Client: The target is a leucine-rich repeat domain-containing protein from Nostoc: MVNTPQRFLEKIREAKNKQLKELDLSNHWFIYDKEKLTEIPVEVFELEWLEVLDLSGNKLTTLPEAIARLQQLTSLDLSSNQLTTLPEAIASLQQLTS

The starting nanobody, numbered sequentially along its chain, is: QVQLVESGGGLVQPGGRLRLSCAASGFEFHLYEMQWYRQSPGTERELVAAISLGGGTTDYGDSVKGRFTISRDNAKTTVYLEMNSLKPEDTATYYCSAIYFRRQYWGRGTQVTVSS

In silico complex, binder last:
């Protein structure tokens, strides 16, 4: 079972309600490991208008195929995670520049 | 125009208390994580406390945990730092900071001096 830290839930909720094009789920300012993501909350993939997604500084080990739903992404920051593989679907995100 | 204005600093004796305020304007306050930092001469700026958008999550530096409390009032676009049991080591300039993604804004700071 995946437990999403409350501060990330607040950010996702605001992005959905205001249709924000940027979502910052990075973890650079909190010192507790329990405040880090181990999986991308599924609600993120509903935000198909997103252009910038920052997931840096978390504990992600995989990136689900659903990432391909975010066709508007120009920036996806996955640095400082524990990824071992990327899904083939990421190649369909042809607007990525970073 | 983005503004962060700290107030409430001053001179206090050890064991005393102060309440800092940071009034914010010029941006969508409720979208920003808010933080307090402090810096003494010759040192690097250090994180003191952080608070999430709705105030549901807070965090503190180890040296102030249990003595300092961060809070925010989104309706008044203000963040607070309640400082209790102050020590000479807490002497520093305290800065309010607002963080959204890669953008970080800073106030001008307010001086807190703890001395007998």
């Amino acid at each position: 079972m995946v437990n999403t830290p409350q501060r990330f839930l607040e950010k996702i909720r605001e992005a959905k309600n205001k249709q924000l094009k940027e979502l910052d789920l990075s973890n650079h300012w909190f010192i507790y490991d329990k405040e880090k993501l181990t999986e991308i909350p599924v609600e993120v993939f509903e935000l198909e208008w997103l252009e910038v997604l920052d997931l840096s500084g978390n504990k992600l080990t995989t990136l689900p195929e659903a990432i391909a739903r975010l066709q508007q992404l120009t920036s996806l920051d996955l640095s400082s995670n524990q990824l071992t593989t990327l899904p083939e679907a990421i190649a369909s995100l042809q607007q990525l520049t970073s | 125009q983005v503004q962060l204005v700290e107030s409430g600093g001053g001179l206090v004796q050890p064991g005393g208390r102060l309440r800092l305020s940071c009034a914010a304007s010029g941006f969508e306050f409720h979208l920003y994580e808010m933080q307090w930092y402090r810096q003494s001469p010759g040192t690097e700026r250090e994180l003191v406390a952080a608070i999430s958008l709705g105030g549901g999550t807070t965090d503190y530096g180890d040296s102030v945990k249990g003595r300092f409390t961060i809070s925010r009032d989104n309706a008044k676009t203000t963040v607070y730092l309640e400082m209790n049991s102050l020590k000479p080591e807490d002497t520093a300039t305290y800065y309010c900071s607002a963080i959204y993604f890669r953008r970080q804004y800073w106030g001008r700071g307010t001086q807190v001096t703890v001395s007998s």

Consultant: All the structures and outcomes here are model predictions, untested by experiment.

Client: Tell me whether G56N/F101Y affects how the nanobody binds.

Consultant: It seems to: predicted binding weakens. In the starting binder, Gly56 in CDR2 only grazes target Glu10, while Phe101 in CDR3 rests on the target's strand residues Leu23, Asp24, Val52 and Asp54. The variant has no reliable pose, so I can't say which mutation is responsible. The starting design remains the current lead.

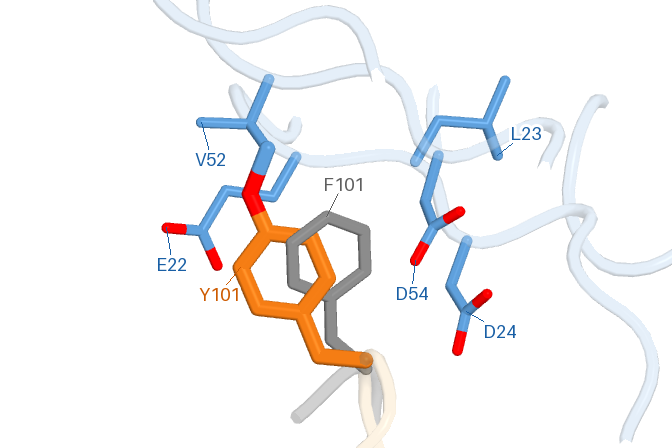
F101Y beside target Glu22, Leu23, Asp24, Val52 and Asp54, with the old side chain gray, the new one orange and the target's residues blue. Throughout, dashed lines are the polar contacts of just the one model drawn; a bond that most other predictions lack is treated as absent in the text.

Client: Weaker or stronger: the binder with S52I/Y100W?

Consultant: Predicted weaker, again with an uncertain pose. Binder Ser52 lies against Arg7 and hydrogen-bonds to Glu10, both in a target helix, and isoleucine has no hydroxyl for that bond. That may be the cost, but binder Tyr100, which brushes target Glu22 and Asp24, changes too.

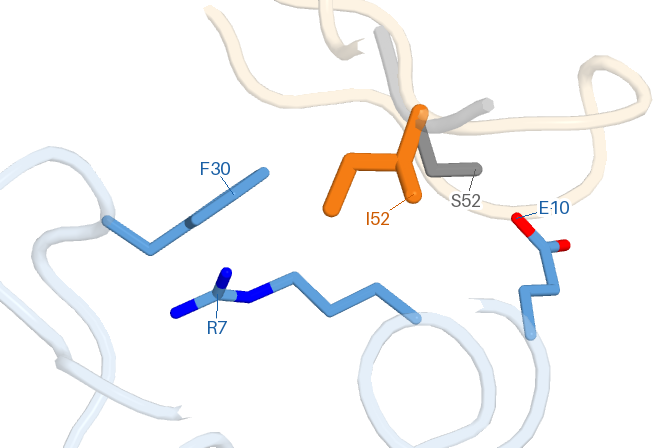
S52I, laid onto the earlier design's pose, with target Arg7, Glu10 and Phe30.

Client: Evaluate the effect of L53A on affinity.

Consultant: Predicted affinity decreases. Binder Leu53 hydrogen-bonds to target Glu10 through its backbone and leans on target Lys11. The variant can't be placed with confidence, but alanine is plausibly too short to cover the lysine's hydrocarbon stem.

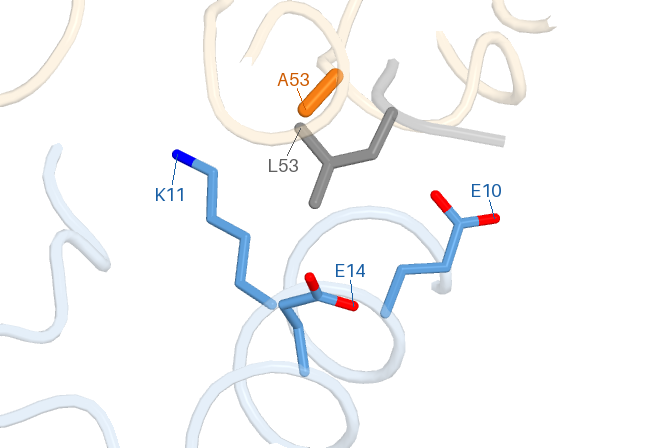
L53A with target Glu10, Lys11 and Glu14.

Client: Does D59F make this a better binder?

Consultant: No, a worse one by prediction. Asp59 in CDR2 sits against the target's loop residues Phe30 and Tyr32. Phenylalanine might seem a natural partner for those rings, but no dependable pose emerges to explain the decline.

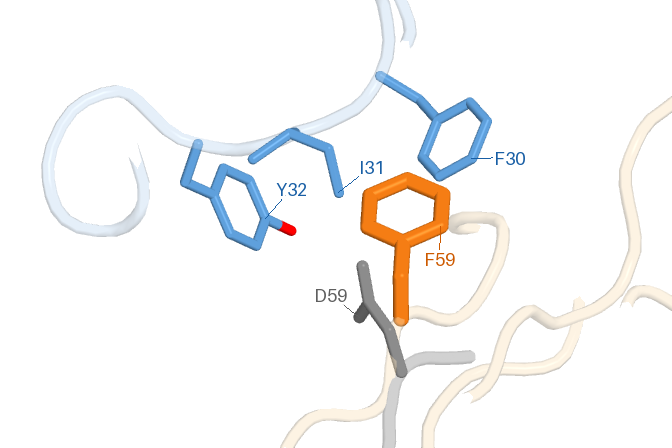
D59F with target Phe30, Ile31 and Tyr32.

Client: Categorise G54A/Y100R: affinity-enhancing, affinity-reducing or affinity-neutral.

Consultant: Affinity-enhancing in the model, and it becomes the current lead. Binder Ala54 keeps glycine's backbone hydrogen bond to target Glu10 and adds packing against it. Where tyrosine barely reaches the target, binder Arg100 forms a salt bridge with Glu22 and a hydrogen bond to its backbone. Binder Asp59 loses touch with target Phe30. A positive charge suits an acidic strand, but either mutation could be supplying the gain.

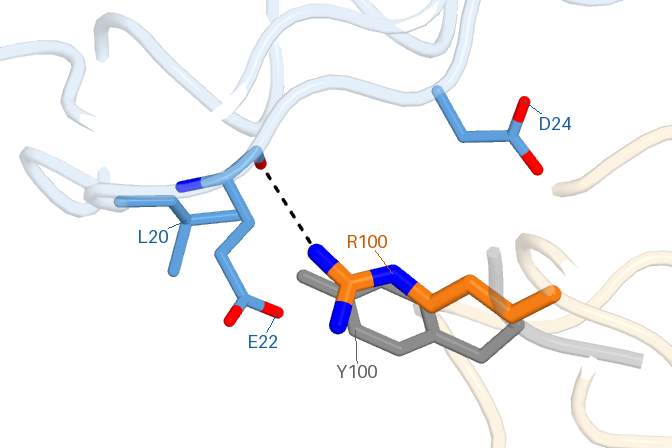
Y100R with target Leu20, Glu22 and Asp24.

Client: Does the A54D/R102H variant bind more tightly or more loosely than the current lead?

Consultant: More loosely, the model predicts. The binder's new Asp54 keeps alanine's contacts but brings a negative charge close to target Glu10. In CDR3, His102 gives up arginine's salt bridge with target Asp77 for packing on target His28 and hydrogen bonds to target Asp54, Ser56 and Asp77. Repulsion, the lost bridge or both may outweigh those additions.

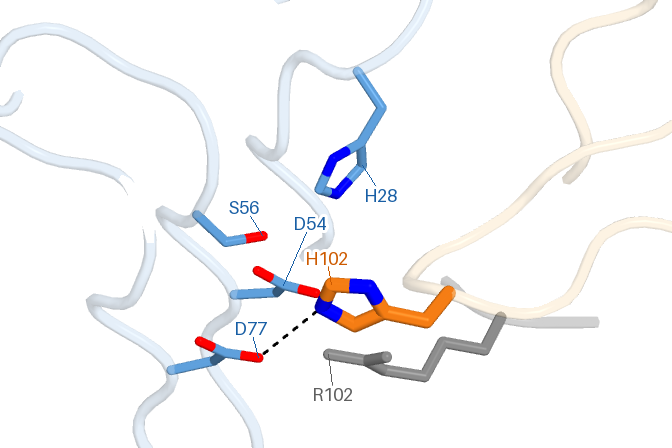
R102H with target His28, Asp54, Ser56 and Asp77.

Client: Tell me whether D59Y affects binding.

Consultant: It seems to: predicted binding improves, and the mutation is kept. In the current lead, binder Asp59 touches target Trp29, Ile31 and Tyr32. Tyrosine settles against Phe30 and Tyr32, although binder Lys65 loses its hydrogen bond to the latter. A ring may suit this aromatic loop better than a charge does. Yet phenylalanine fares worse on the starting design, and the contacts don't tell us whether the hydroxyl or the different background accounts for that.

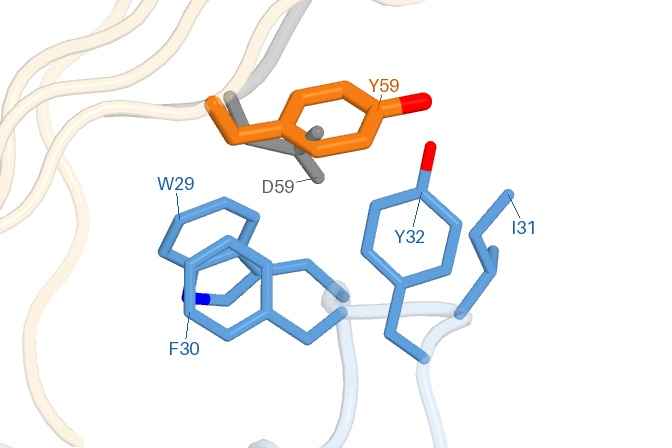
D59Y with target Trp29, Phe30, Ile31 and Tyr32.

Client: Weaker or stronger: the binder with L53I?

Consultant: Stronger, as modelled, so Ile53 joins the current lead. It retains leucine's backbone bond to target Glu10 and packing on Lys11, and now packs on Glu10 too. Branching nearer the backbone probably fits this helix better. Elsewhere, binder Glu33 gains a hydrogen bond to target His28, and binder Leu47 and Ala50 meet target Phe30. Binder Leu31 and Ile99 slip off target Glu14 and Trp29, respectively.

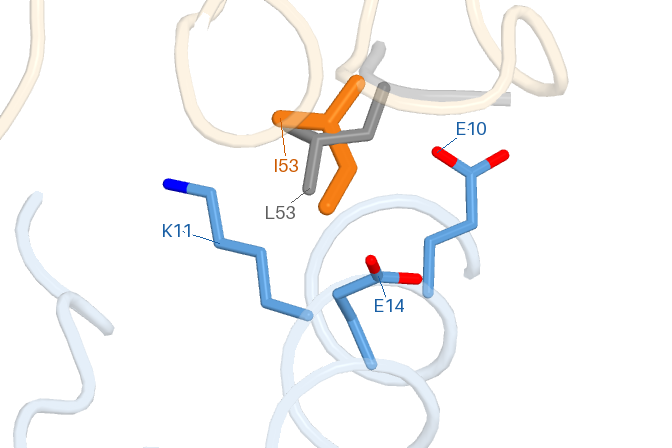
L53I with target Glu10, Lys11 and Glu14.

Client: Evaluate the effect of I53L/A54G on affinity.

Consultant: Computed affinity decreases. These reversions preserve both backbone hydrogen bonds to target Glu10, but neither position packs against it any longer, and contacts around the target's aromatic loop shuffle. That suggests side-chain cover of Glu10 matters, though this round doesn't isolate the alanine's share.

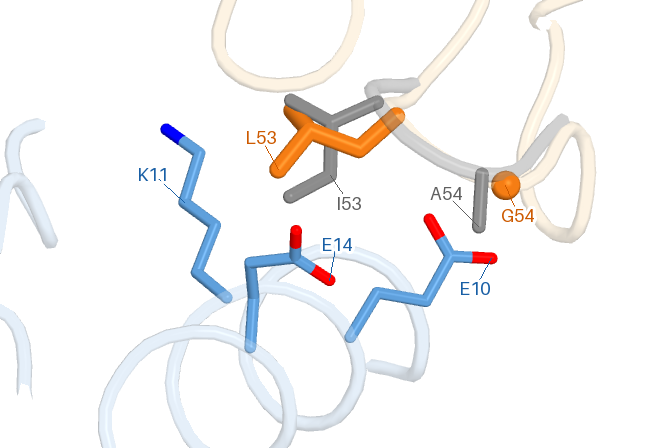
I53L/A54G with target Glu10, Lys11 and Glu14.

Client: Does L31R/T57E make this a better binder?

Consultant: No, it is predicted to be far worse. Both old side chains make only slight contact. Arg31 in CDR1 gains a salt bridge with target Glu14 and packs on Leu20. Glu57 in CDR2 gains a salt bridge with target Arg7 and bonds to the backbone of Gln6 and Arg7, but sits near the like-charged target Glu35. Meanwhile, binder Glu33 loses its own bridge to Arg7, and binder Arg100 its bond to the target's Glu22 backbone. The new charge pairs may come at the expense of established ones.

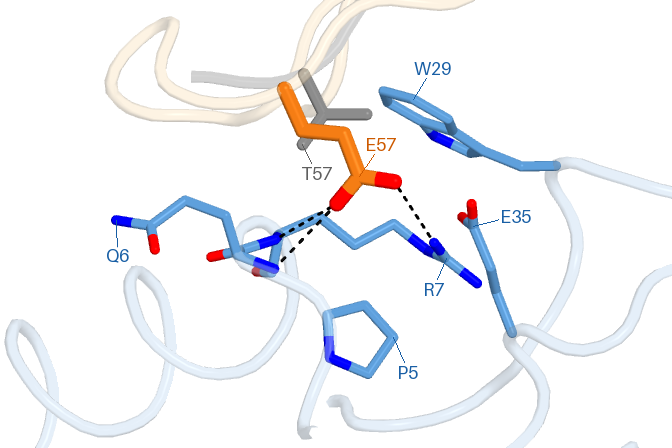
T57E with target Pro5, Gln6, Arg7, Trp29 and Glu35.

Client: Categorise G55L: affinity-enhancing, affinity-reducing or affinity-neutral.

Consultant: Strongly affinity-reducing by prediction, with no trustworthy pose. Binder Gly55 hardly touches target Glu10, so lost contacts don't explain it. Perhaps CDR2 needs a backbone shape that glycine adopts easily, or has no room for leucine.

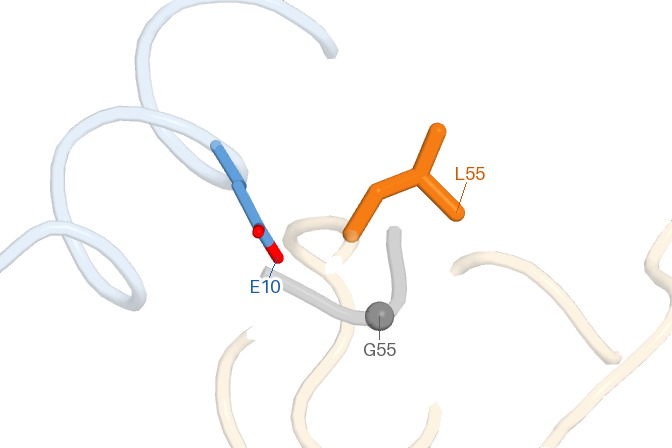
G55L, laid onto the earlier design's pose, with target Glu10.

Client: Does the F101H variant bind more tightly or more loosely than the current lead?

Consultant: Far more loosely, in the model. Binder Phe101 spreads over target Glu22, Leu23, Asp24, Val52 and Asp54. Histidine keeps the backbone bond to Asp24 and adds a hydrogen bond to Asp54, but packs only on those aspartates. Target Arg7 also trades its salt bridge with binder Glu33 for a hydrogen bond with binder Tyr59. I infer that a smaller, polar ring can't replace the hydrophobic cover of target Leu23 and Val52.

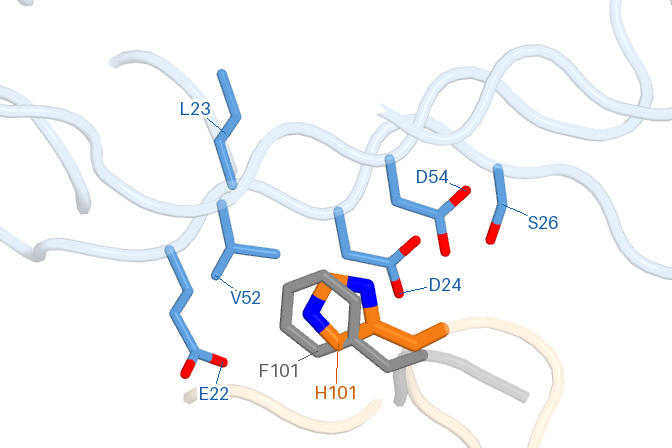
F101H with target Glu22, Leu23, Asp24, Ser26, Val52 and Asp54.

Client: Tell me whether T57F/R102S affects binding.

Consultant: It seems to: modelled binding improves, and both mutations carry forward. Binder Phe57 packs on target Arg7, Ile31 and Glu35, whereas threonine only skims the helix. Binder position 102 makes little contact as either arginine or serine. Binder Ile53 now reaches target Glu14, and binder Ala50 moves from target Phe30 to Trp29, while binder Glu33 and Leu47 lose their loop contacts. The ring spanning helix and loop is a plausible cause, but the serine may contribute.

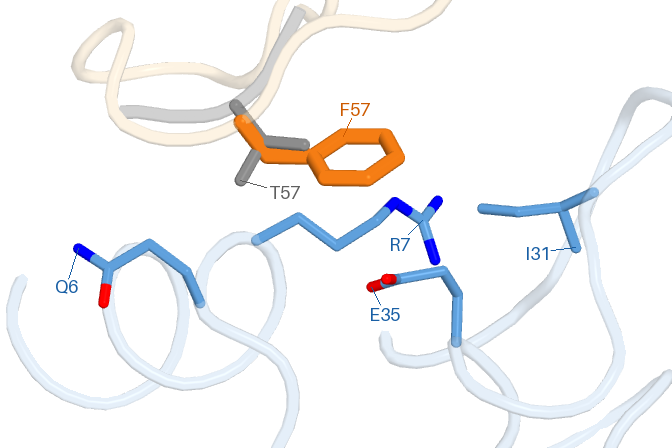
T57F with target Gln6, Arg7, Ile31 and Glu35.

Client: Weaker or stronger: the binder with A50W?

Consultant: Much weaker, according to the prediction. Binder Ala50 fits against target Trp29. Tryptophan instead contacts target Arg7, His28 and Phe30 and hydrogen-bonds to His28, while binder Glu33 loses its salt bridge with Arg7. Despite the added contacts, the bulk probably disturbs a close fit.

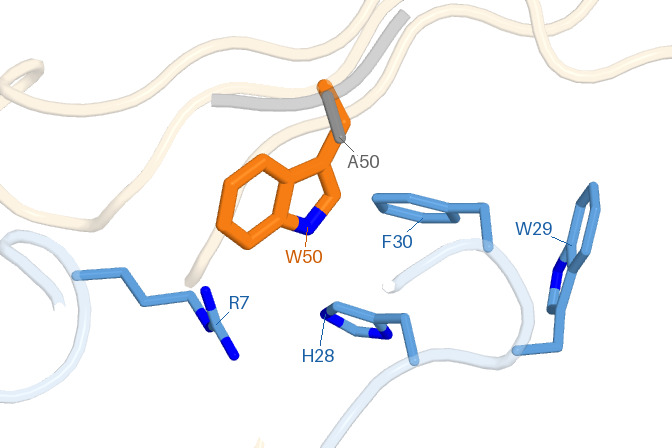
A50W with target Arg7, His28, Trp29 and Phe30.

Client: Evaluate the effect of F57L on affinity.

Consultant: Affinity is predicted to decrease. Binder Leu57 still touches target Arg7 and Glu35 but misses Ile31, and binder Ile53 loses target Glu14. Being hydrophobic is apparently not enough here: phenylalanine's reach and flat face seem to count.

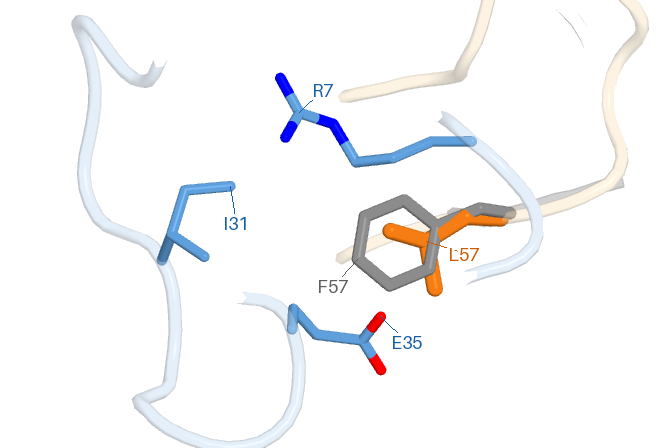
F57L with target Arg7, Ile31 and Glu35.

Client: Does I53L/F57N make this a better binder?

Consultant: No, a far worse one in the model. Binder Leu53 still packs on target Lys11 but no longer on Glu10 or Glu14. Binder Asn57 lies against target Gln6 and Arg7 and bonds to their backbone, leaving Ile31 and Glu35. The new hydrogen bonds don't appear to repay the packing lost at both positions.

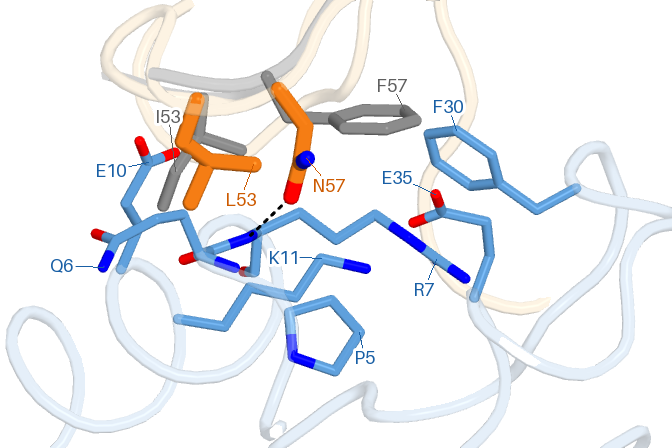
I53L/F57N with target Pro5, Gln6, Arg7, Glu10, Lys11, Phe30 and Glu35.

Client: Categorise G56I: affinity-enhancing, affinity-reducing or affinity-neutral.

Consultant: Affinity-reducing, as computed. Binder Ile56 keeps glycine's backbone bond to target Glu10 and adds packing on Gln6 and Glu10, and binder Phe57 gains Gln6 too. The contacts don't account for the decline, though a branched residue may strain this glycine-rich loop.

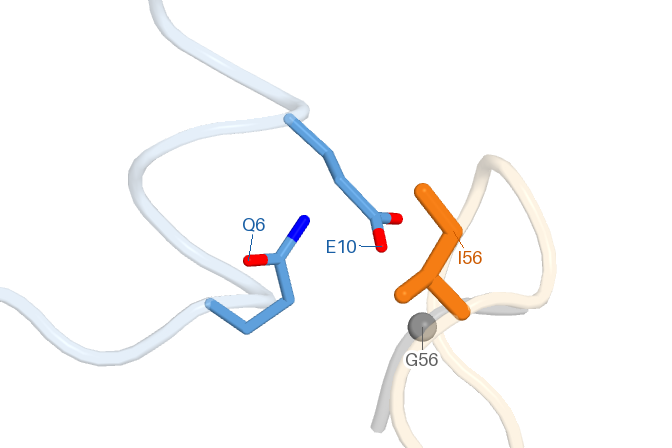
G56I with target Gln6 and Glu10.

Client: Which design comes out best overall?

Consultant: The current lead, carrying L53I/G54A/T57F/D59Y/Y100R/R102S. It is predicted to bind far better than the start, and its interface is modelled with confidence: QVQLVESGGGLVQPGGRLRLSCAASGFEFHLYEMQWYRQSPGTERELVAAISIAGGFTYYGDSVKGRFTISRDNAKTTVYLEMNSLKPEDTATYYCSAIRFSRQYWGRGTQVTVSS

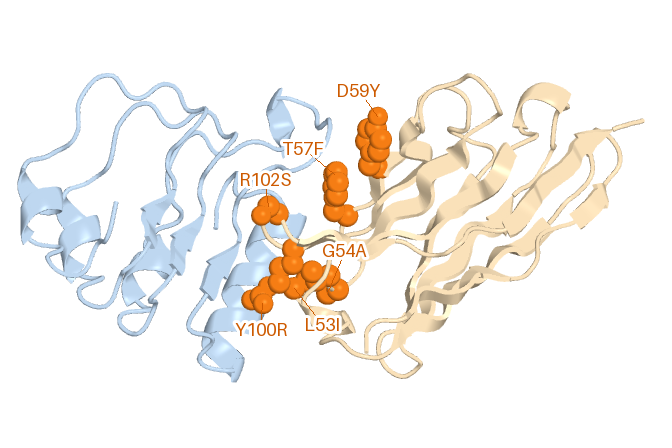
The whole final complex, with the target pale blue, the binder pale orange and the side chains that differ from the start as orange spheres.

Client: What does this target want from a binder?

Consultant: The predictions favor a hold on three regions. At the target helix, Glu10 takes hydrogen bonds from binder Ser52 and the CDR2 backbone, with Ile53 and Ala54 packed against it. Binder Glu33 pairs with target Arg7 and Lys11, and the Arg7 bridge disappears in several of the largest predicted declines.

At the target's aromatic loop, they favor Tyr59 against Phe30 and Tyr32, a small Ala50 against Trp29, and Phe57 reaching from the helix to Ile31. On the target's strands, they favor a hydrophobic Phe101 over Leu23 and Val52. Arg100 beside target Glu22 also looks suitable, although it arrives together with Ala54.

On the binder, the predictions argue against bulk at 50, replacing the glycines at 55 and 56, shortening 53, a smaller ring at 101 and, less certainly, acidic side chains at 54 or 57, close to target glutamates. Extra polar contacts repeatedly accompany weaker predicted binding when they displace existing packing or salt bridges.